# Nanobody variants against Bacteroidota MotB

The target was the flagellar motor protein MotB from Bacteroidota, possibly a single domain of it.

Target sequence: MQDTKLLFFFFLTGSMFTLQAQKMNAPSSQADKPIDIIKVYEMVVAEGYESSQIFETLATENFYLSNFEEAKKWFEKLFALNPNPEPLAYYRYAKSLEALKDLEKANQYLALYNSKLNK

Starting nanobody (VHH), numbered sequentially like the target: QVQLVETGGGLVQPGGSLRLSCTASGFTSDIFLMTWYRQAPGKQRELVAVIFNPIDYINYTDSVRGRFTISRDNTKNMVYLQMNSLKPEDTAVYYCNVYGSDSWGQGTQVTVSS

Every structure and effect reported here was predicted computationally, and none was measured.

## I58T/N59V

The I58T/N59V candidate was predicted to bind better than the starting nanobody. In CDR2, N59 had only grazed target I35, whereas V59 packed against target I35 and V40. Position 58 made no consistent contact before or after. The pose shifted, with binder F52 exchanging target Y41 for Y49 and binder Y99 losing its packing on target E61 while keeping the hydrogen bond. Valine plausibly suited this aliphatic patch better than a polar amide, although the replacements were not tested separately. Both were carried forward in the current lead.

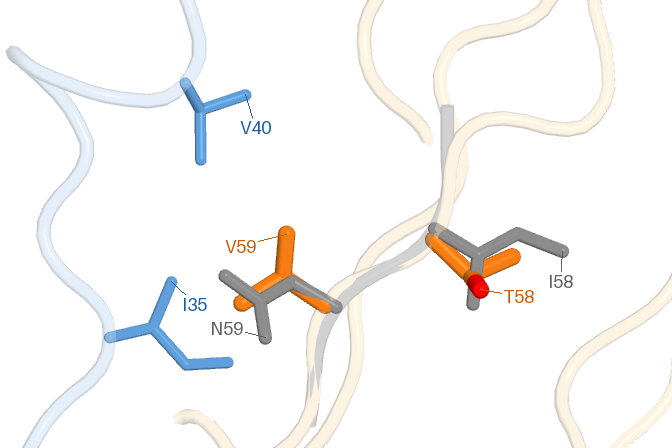
I58T/N59V near target I35 and V40, with the old binder laid onto the new pose, old side chains in gray, new ones in orange and target residues in blue. The close-ups each come from a single predicted structure, whose polar contacts are dashed; some don't hold up in repeat predictions, and the text doesn't count them.

## F52I/P54E

Predicted affinity fell with F52I/P54E relative to the current lead. In CDR2, F52 had packed on target V44 and Y49, and P54 on the same tyrosine. The candidate adopted a different pose, in which I52 lay against target Y41 and E54 had no regular partner. Losing both rings that met target Y49 may have accounted for the decline, and the lead was retained.

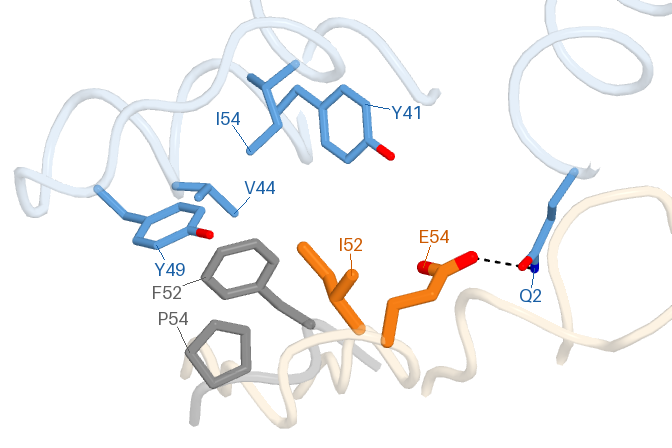
F52I/P54E with target Y41, V44, Y49 and I54.

## I31V/L33V

Shortening two CDR1 side chains through I31V/L33V lowered predicted affinity. I31 had brushed target E50, S51 and I54, while V31 packed on target Q53 and I54 in a shifted pose that also let binder S29 hydrogen-bond to Q53. However, V33 reached only target Y41, where L33 had covered both V40 and Y41. That lost hydrophobic contact may have outweighed the gains. Neither replacement was kept.

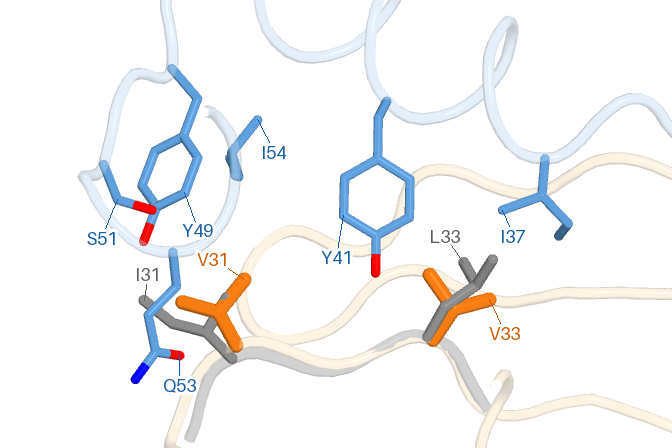
I31V/L33V near target Y41, Q53 and I54, with the old binder laid onto the new pose.

## P54Y/Y57T

The P54Y/Y57T candidate was predicted to bind far worse. P54 had rested on target Y49, and Y57, also in CDR2, had spanned V40, M43 and V44 on a target helix. The nanobody docked differently, and neither new residue held a contact. Threonine was probably too small to cover that nonpolar surface, though Y54 could also have contributed.

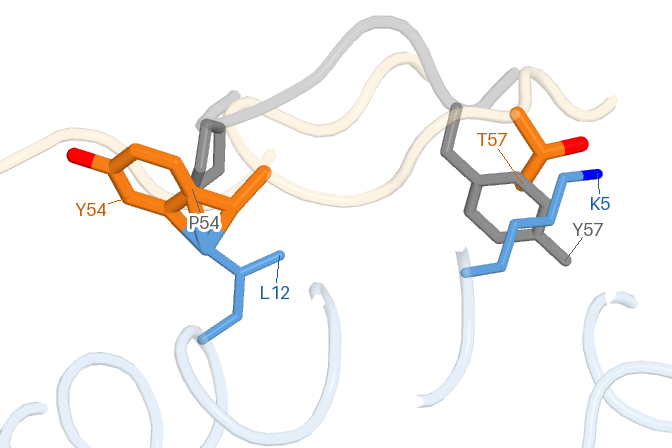
P54Y/Y57T with target K5 and L12, the old binder being laid onto the new pose.

## F52G/V59I

With F52G/V59I, predicted affinity dropped sharply. No reliable pose emerged, so new contacts could not be assigned. Glycine removed the ring that had met target V44 and Y49 and probably loosened CDR2, while isoleucine added bulk where V59 had fitted against target I35 and V40.

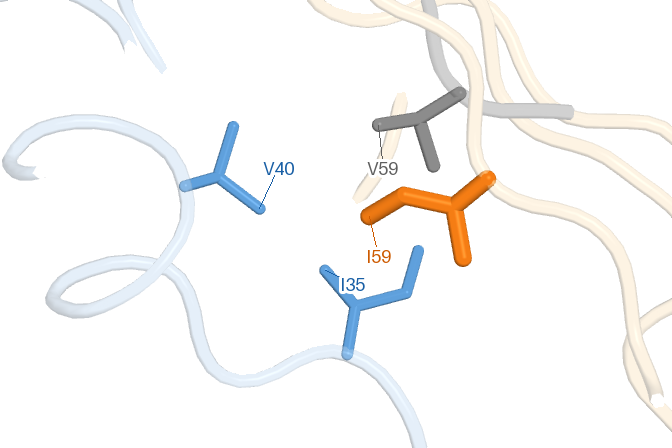
V59I beside target I35 and V40.

## L33M/Y99W

A large fall in predicted affinity followed L33M/Y99W. M33 preserved the leucine's contacts with target V40 and Y41 and added I37. As the pose shifted, binder V50 also reached target V40, and binder F52 reached target Y41. In CDR3, however, Y99 had packed on target I37 and T57 and hydrogen-bonded to E61, and W99 kept only I37. The extra packing may not have compensated for losing the tyrosine's fit and its hydroxyl bond to the carboxylate.

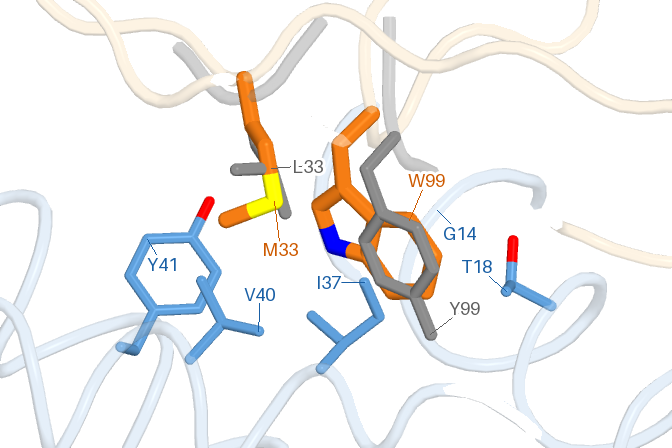
L33M/Y99W near target I37, V40 and Y41, with the old binder laid onto the new pose.

## Y57W/V59L

Y57W/V59L was predicted to bind much worse than the current lead and could not be placed with confidence. Both replacements enlarged side chains that shared target V40, with Y57 also covering target M43 and V44 and V59 covering target I35. Crowding was a possible cause, since the chemistry remained largely hydrophobic.

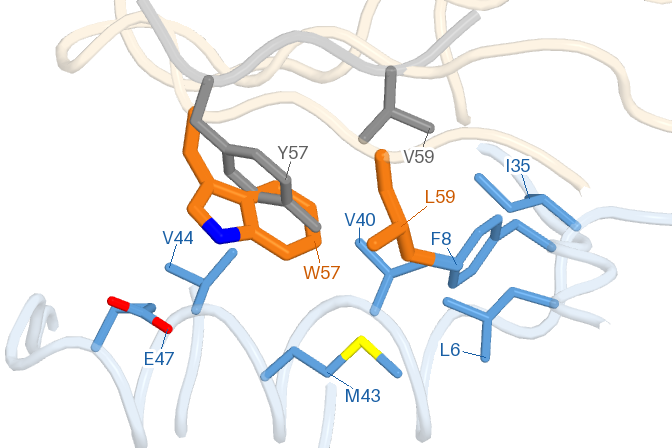
Y57W/V59L with target I35, V40, M43 and V44.

## V50F/Y99I

Predicted affinity fell steeply for V50F/Y99I, and the binding geometry was uncertain. V50, at the start of CDR2, had packed on target I35, where a phenyl ring would need more room. Isoleucine at binder position 99 could not supply the hydrogen bond to target E61. Either change could have disrupted the interface.

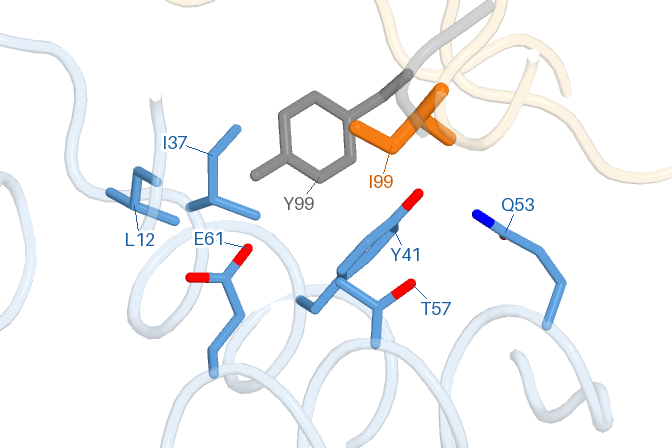
Y99I near target I37, T57 and E61, with the variant laid onto the earlier design's pose.

## V50P/Y99R

The V50P/Y99R pair was also predicted to bind far worse, without a dependable pose. Arginine could in principle pair with target E61, but it lacked the aromatic ring that had lain on target I37 and T57. Proline removed a backbone NH and may have distorted the strand that presented V50 to target I35.

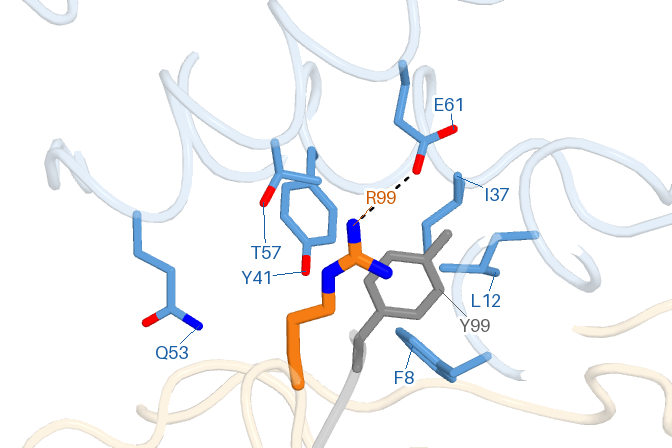
Y99R with target I37, T57 and E61.

## I31L/F32P

Predicted affinity rose with I31L/F32P. Whereas I31 had made only glancing contact with target E50, S51 and I54, L31 packed on target Y49 and I54. Binder V50 additionally gained target V40. Leucine branches farther from the backbone than isoleucine, which may have helped it reach these hydrophobic side chains. Neither F32 nor P32 made lasting contact, so any effect of the proline was probably indirect, perhaps through the shape of CDR1. The two contributions were not separated, and this candidate became the current lead.

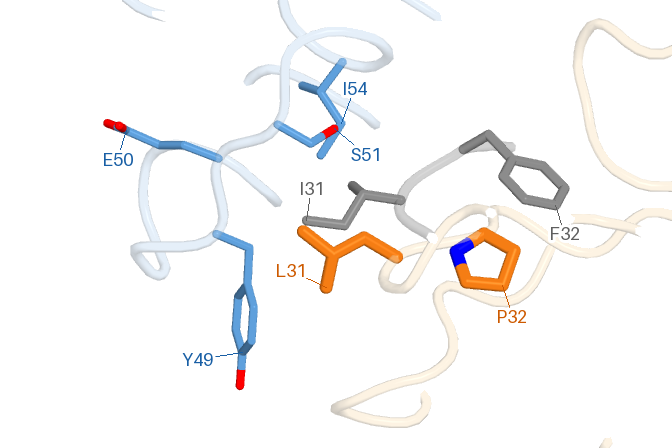
I31L/F32P with target Y49, E50, S51 and I54.

## F52M/Y57F

Against the updated lead, F52M/Y57F was predicted to bind worse. In a different pose, M52 retained the phenylalanine's contacts with target V44 and Y49 and added Y41. F57 lay on target V44, E47 and Y49, having left the tyrosine's site on V40 and M43. Both new residues were well packed, so the contacts gave no clear explanation, and the lead stayed unchanged.

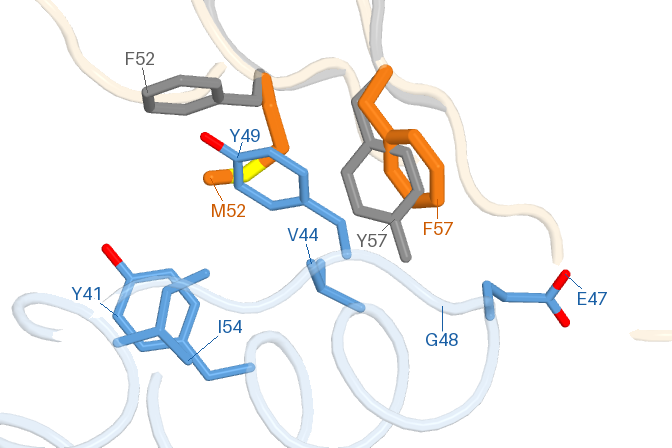
F52M/Y57F near target Y41, V44, E47 and Y49, with the old binder laid onto the new pose.

## L33Q/P54S

Introducing L33Q/P54S greatly reduced predicted affinity and left the pose unresolved. L33 had packed on target V40 and Y41, and P54 on target Y49. Polar side chains were probably poor substitutes at these hydrophobic contacts, and serine also gave up proline's restraint on the loop.

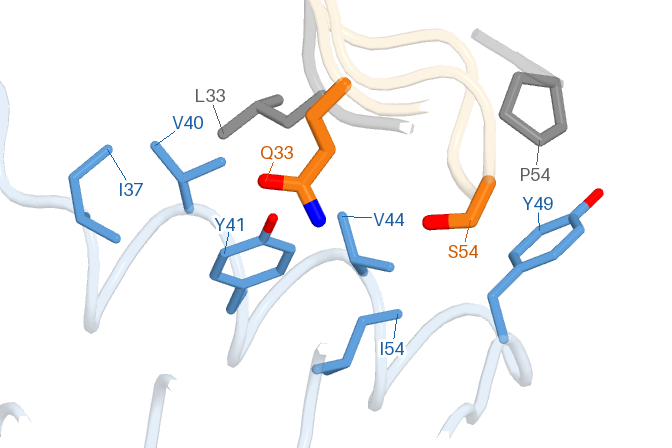
L33Q/P54S near target V40, Y41 and Y49, with the variant laid onto the earlier design's pose.

## L31R/F52S

The L31R/F52S candidate was predicted to bind much worse. R31 gave up the leucine's packing on target Y49 and I54 and merely skimmed Q53. S52 scarcely reached target V44 and lost Y49. The pose shifted, and binder V50 came away from target V40. Removing two hydrophobic partners of target Y49 together was a likely cause.

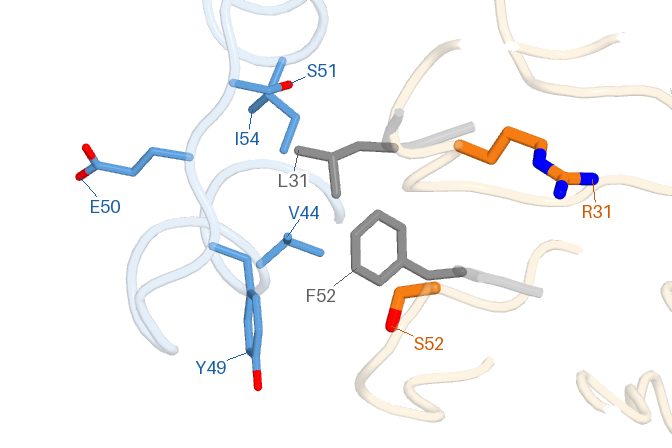
L31R/F52S with target V44, Y49 and I54.

## V50T/F52Y

Despite its conservative appearance, V50T/F52Y lowered predicted affinity sharply and yielded no trustworthy pose. Each replacement introduced a hydroxyl at a packing site, position 50 having faced target I35 and V40, and position 52 target V44 and Y49. Burying a hydroxyl without a hydrogen-bond partner is costly, which may have applied at either site.

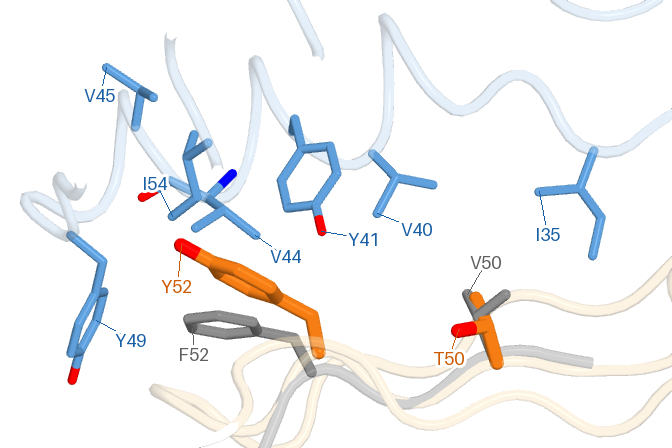
V50T/F52Y near target I35, V40, V44 and Y49, with the variant laid onto the earlier design's pose.

## L31R/V59W

Predicted affinity was far lower with L31R/V59W. The nanobody took up another pose, where R31 only grazed target Y49 and no longer packed on I54. W59 found no stable contact in place of the valine's on target I35 and V40. Charge at the first site and excess bulk at the second were both plausible causes.

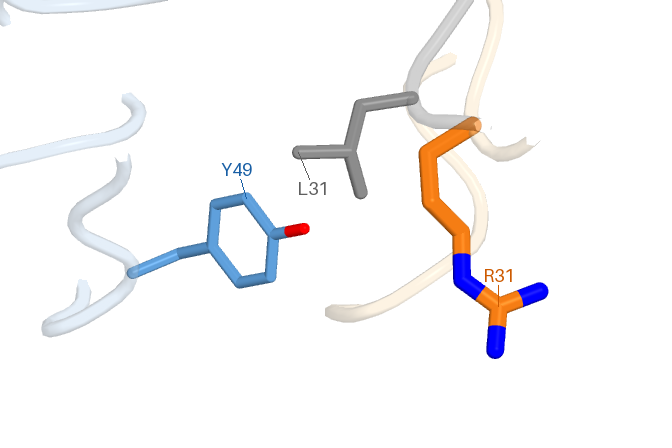
L31R beside target Y49, with the old binder laid onto the new pose.

## F52Y/Y57H

F52Y/Y57H was predicted to bind far worse, and its placement was unreliable. Both positions remained aromatic, but Y52 added a hydroxyl to the ring that had met target V44 and Y49, and H57 offered a smaller, more polar ring to target V40 and M43. Aromatic character alone thus appeared insufficient.

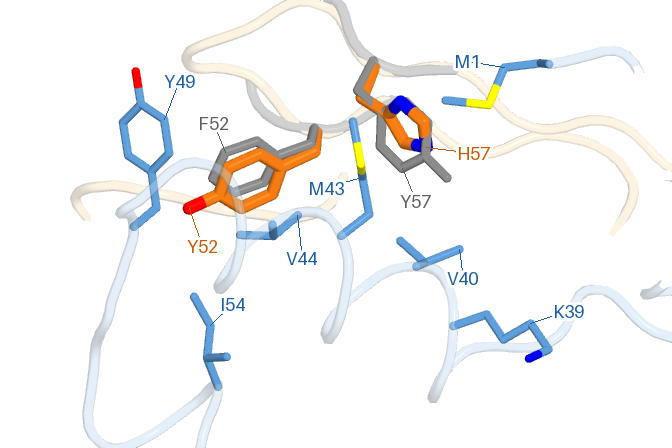
F52Y/Y57H near target V40, M43, V44 and Y49, with the variant laid onto the earlier design's pose.

## L31R/Y99V

A large loss of predicted affinity accompanied L31R/Y99V, for which no convincing pose was obtained. Arginine put a charge where leucine had packed on target Y49 and I54. Valine offered less surface to target I37 and T57 and could not hydrogen-bond to E61. Both CDR1 and CDR3 may therefore have lost their hold.

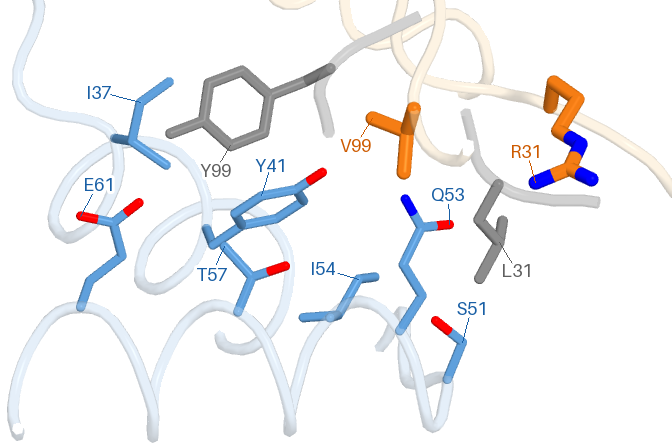
L31R/Y99V near target I37, I54, T57 and E61, with the variant laid onto the earlier design's pose.

## V50M/F52I

Predicted affinity fell greatly with V50M/F52I. The pose changed, and M50 only brushed target I35 and V40, on which valine had packed. I52 lay on target V40, Y41 and V44 but lacked the phenylalanine's contact with Y49. Side-chain shape apparently mattered even when hydrophobicity was preserved, and the lead was kept.

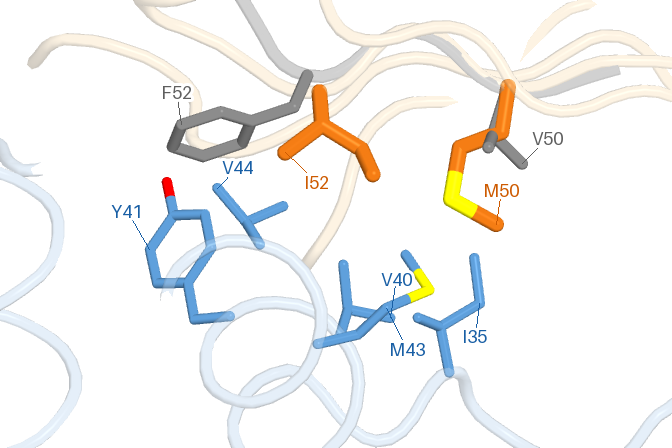
V50M/F52I near target I35, V40, Y41 and V44, with the old binder laid onto the new pose.

## Final design and interface preferences

The best design carried I31L/F32P/I58T/N59V. It was predicted to bind far better than the starting nanobody, with moderate confidence in the modelled interface.

Final sequence: QVQLVETGGGLVQPGGSLRLSCTASGFTSDLPLMTWYRQAPGKQRELVAVIFNPIDYTVYTDSVRGRFTISRDNTKNMVYLQMNSLKPEDTAVYYCNVYGSDSWGQGTQVTVSS

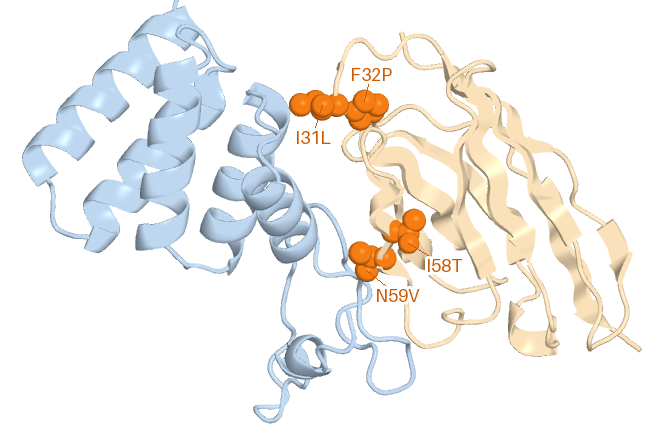
The final complex, with the target in pale blue, the binder in pale orange and side chains that differ from the start as orange spheres.

The predictions favored closely fitted hydrophobic coverage of the target's helices and adjoining loops. Compact valines at binder positions 50 and 59 met target I35 and V40, while leucines at 31 and 33 covered target Y49/I54 and V40/Y41, respectively. Binder F52 lay on target V44 and Y49, with P54 and I55 also packing on Y49. Tyrosine was favored at binder position 57, over target V40 and M43, and at 99, where it combined packing on target I37 and T57 with a hydrogen bond to E61.

Other contacts were never varied directly. Binder L47 packed on target I35 and I37, binder T61 and S63 hydrogen-bonded to target D32, and binder S29 hydrogen-bonded to target Q53. Binder E46 remained near the like-charged target D32.

Because all replacements came in pairs, preferences at single positions remained inferences. Overall, the predictions argued against added charge or polarity at the packing sites, larger side chains at binder positions 50 and 59, and replacement of binder F52, Y57 or Y99, even by other aromatic residues.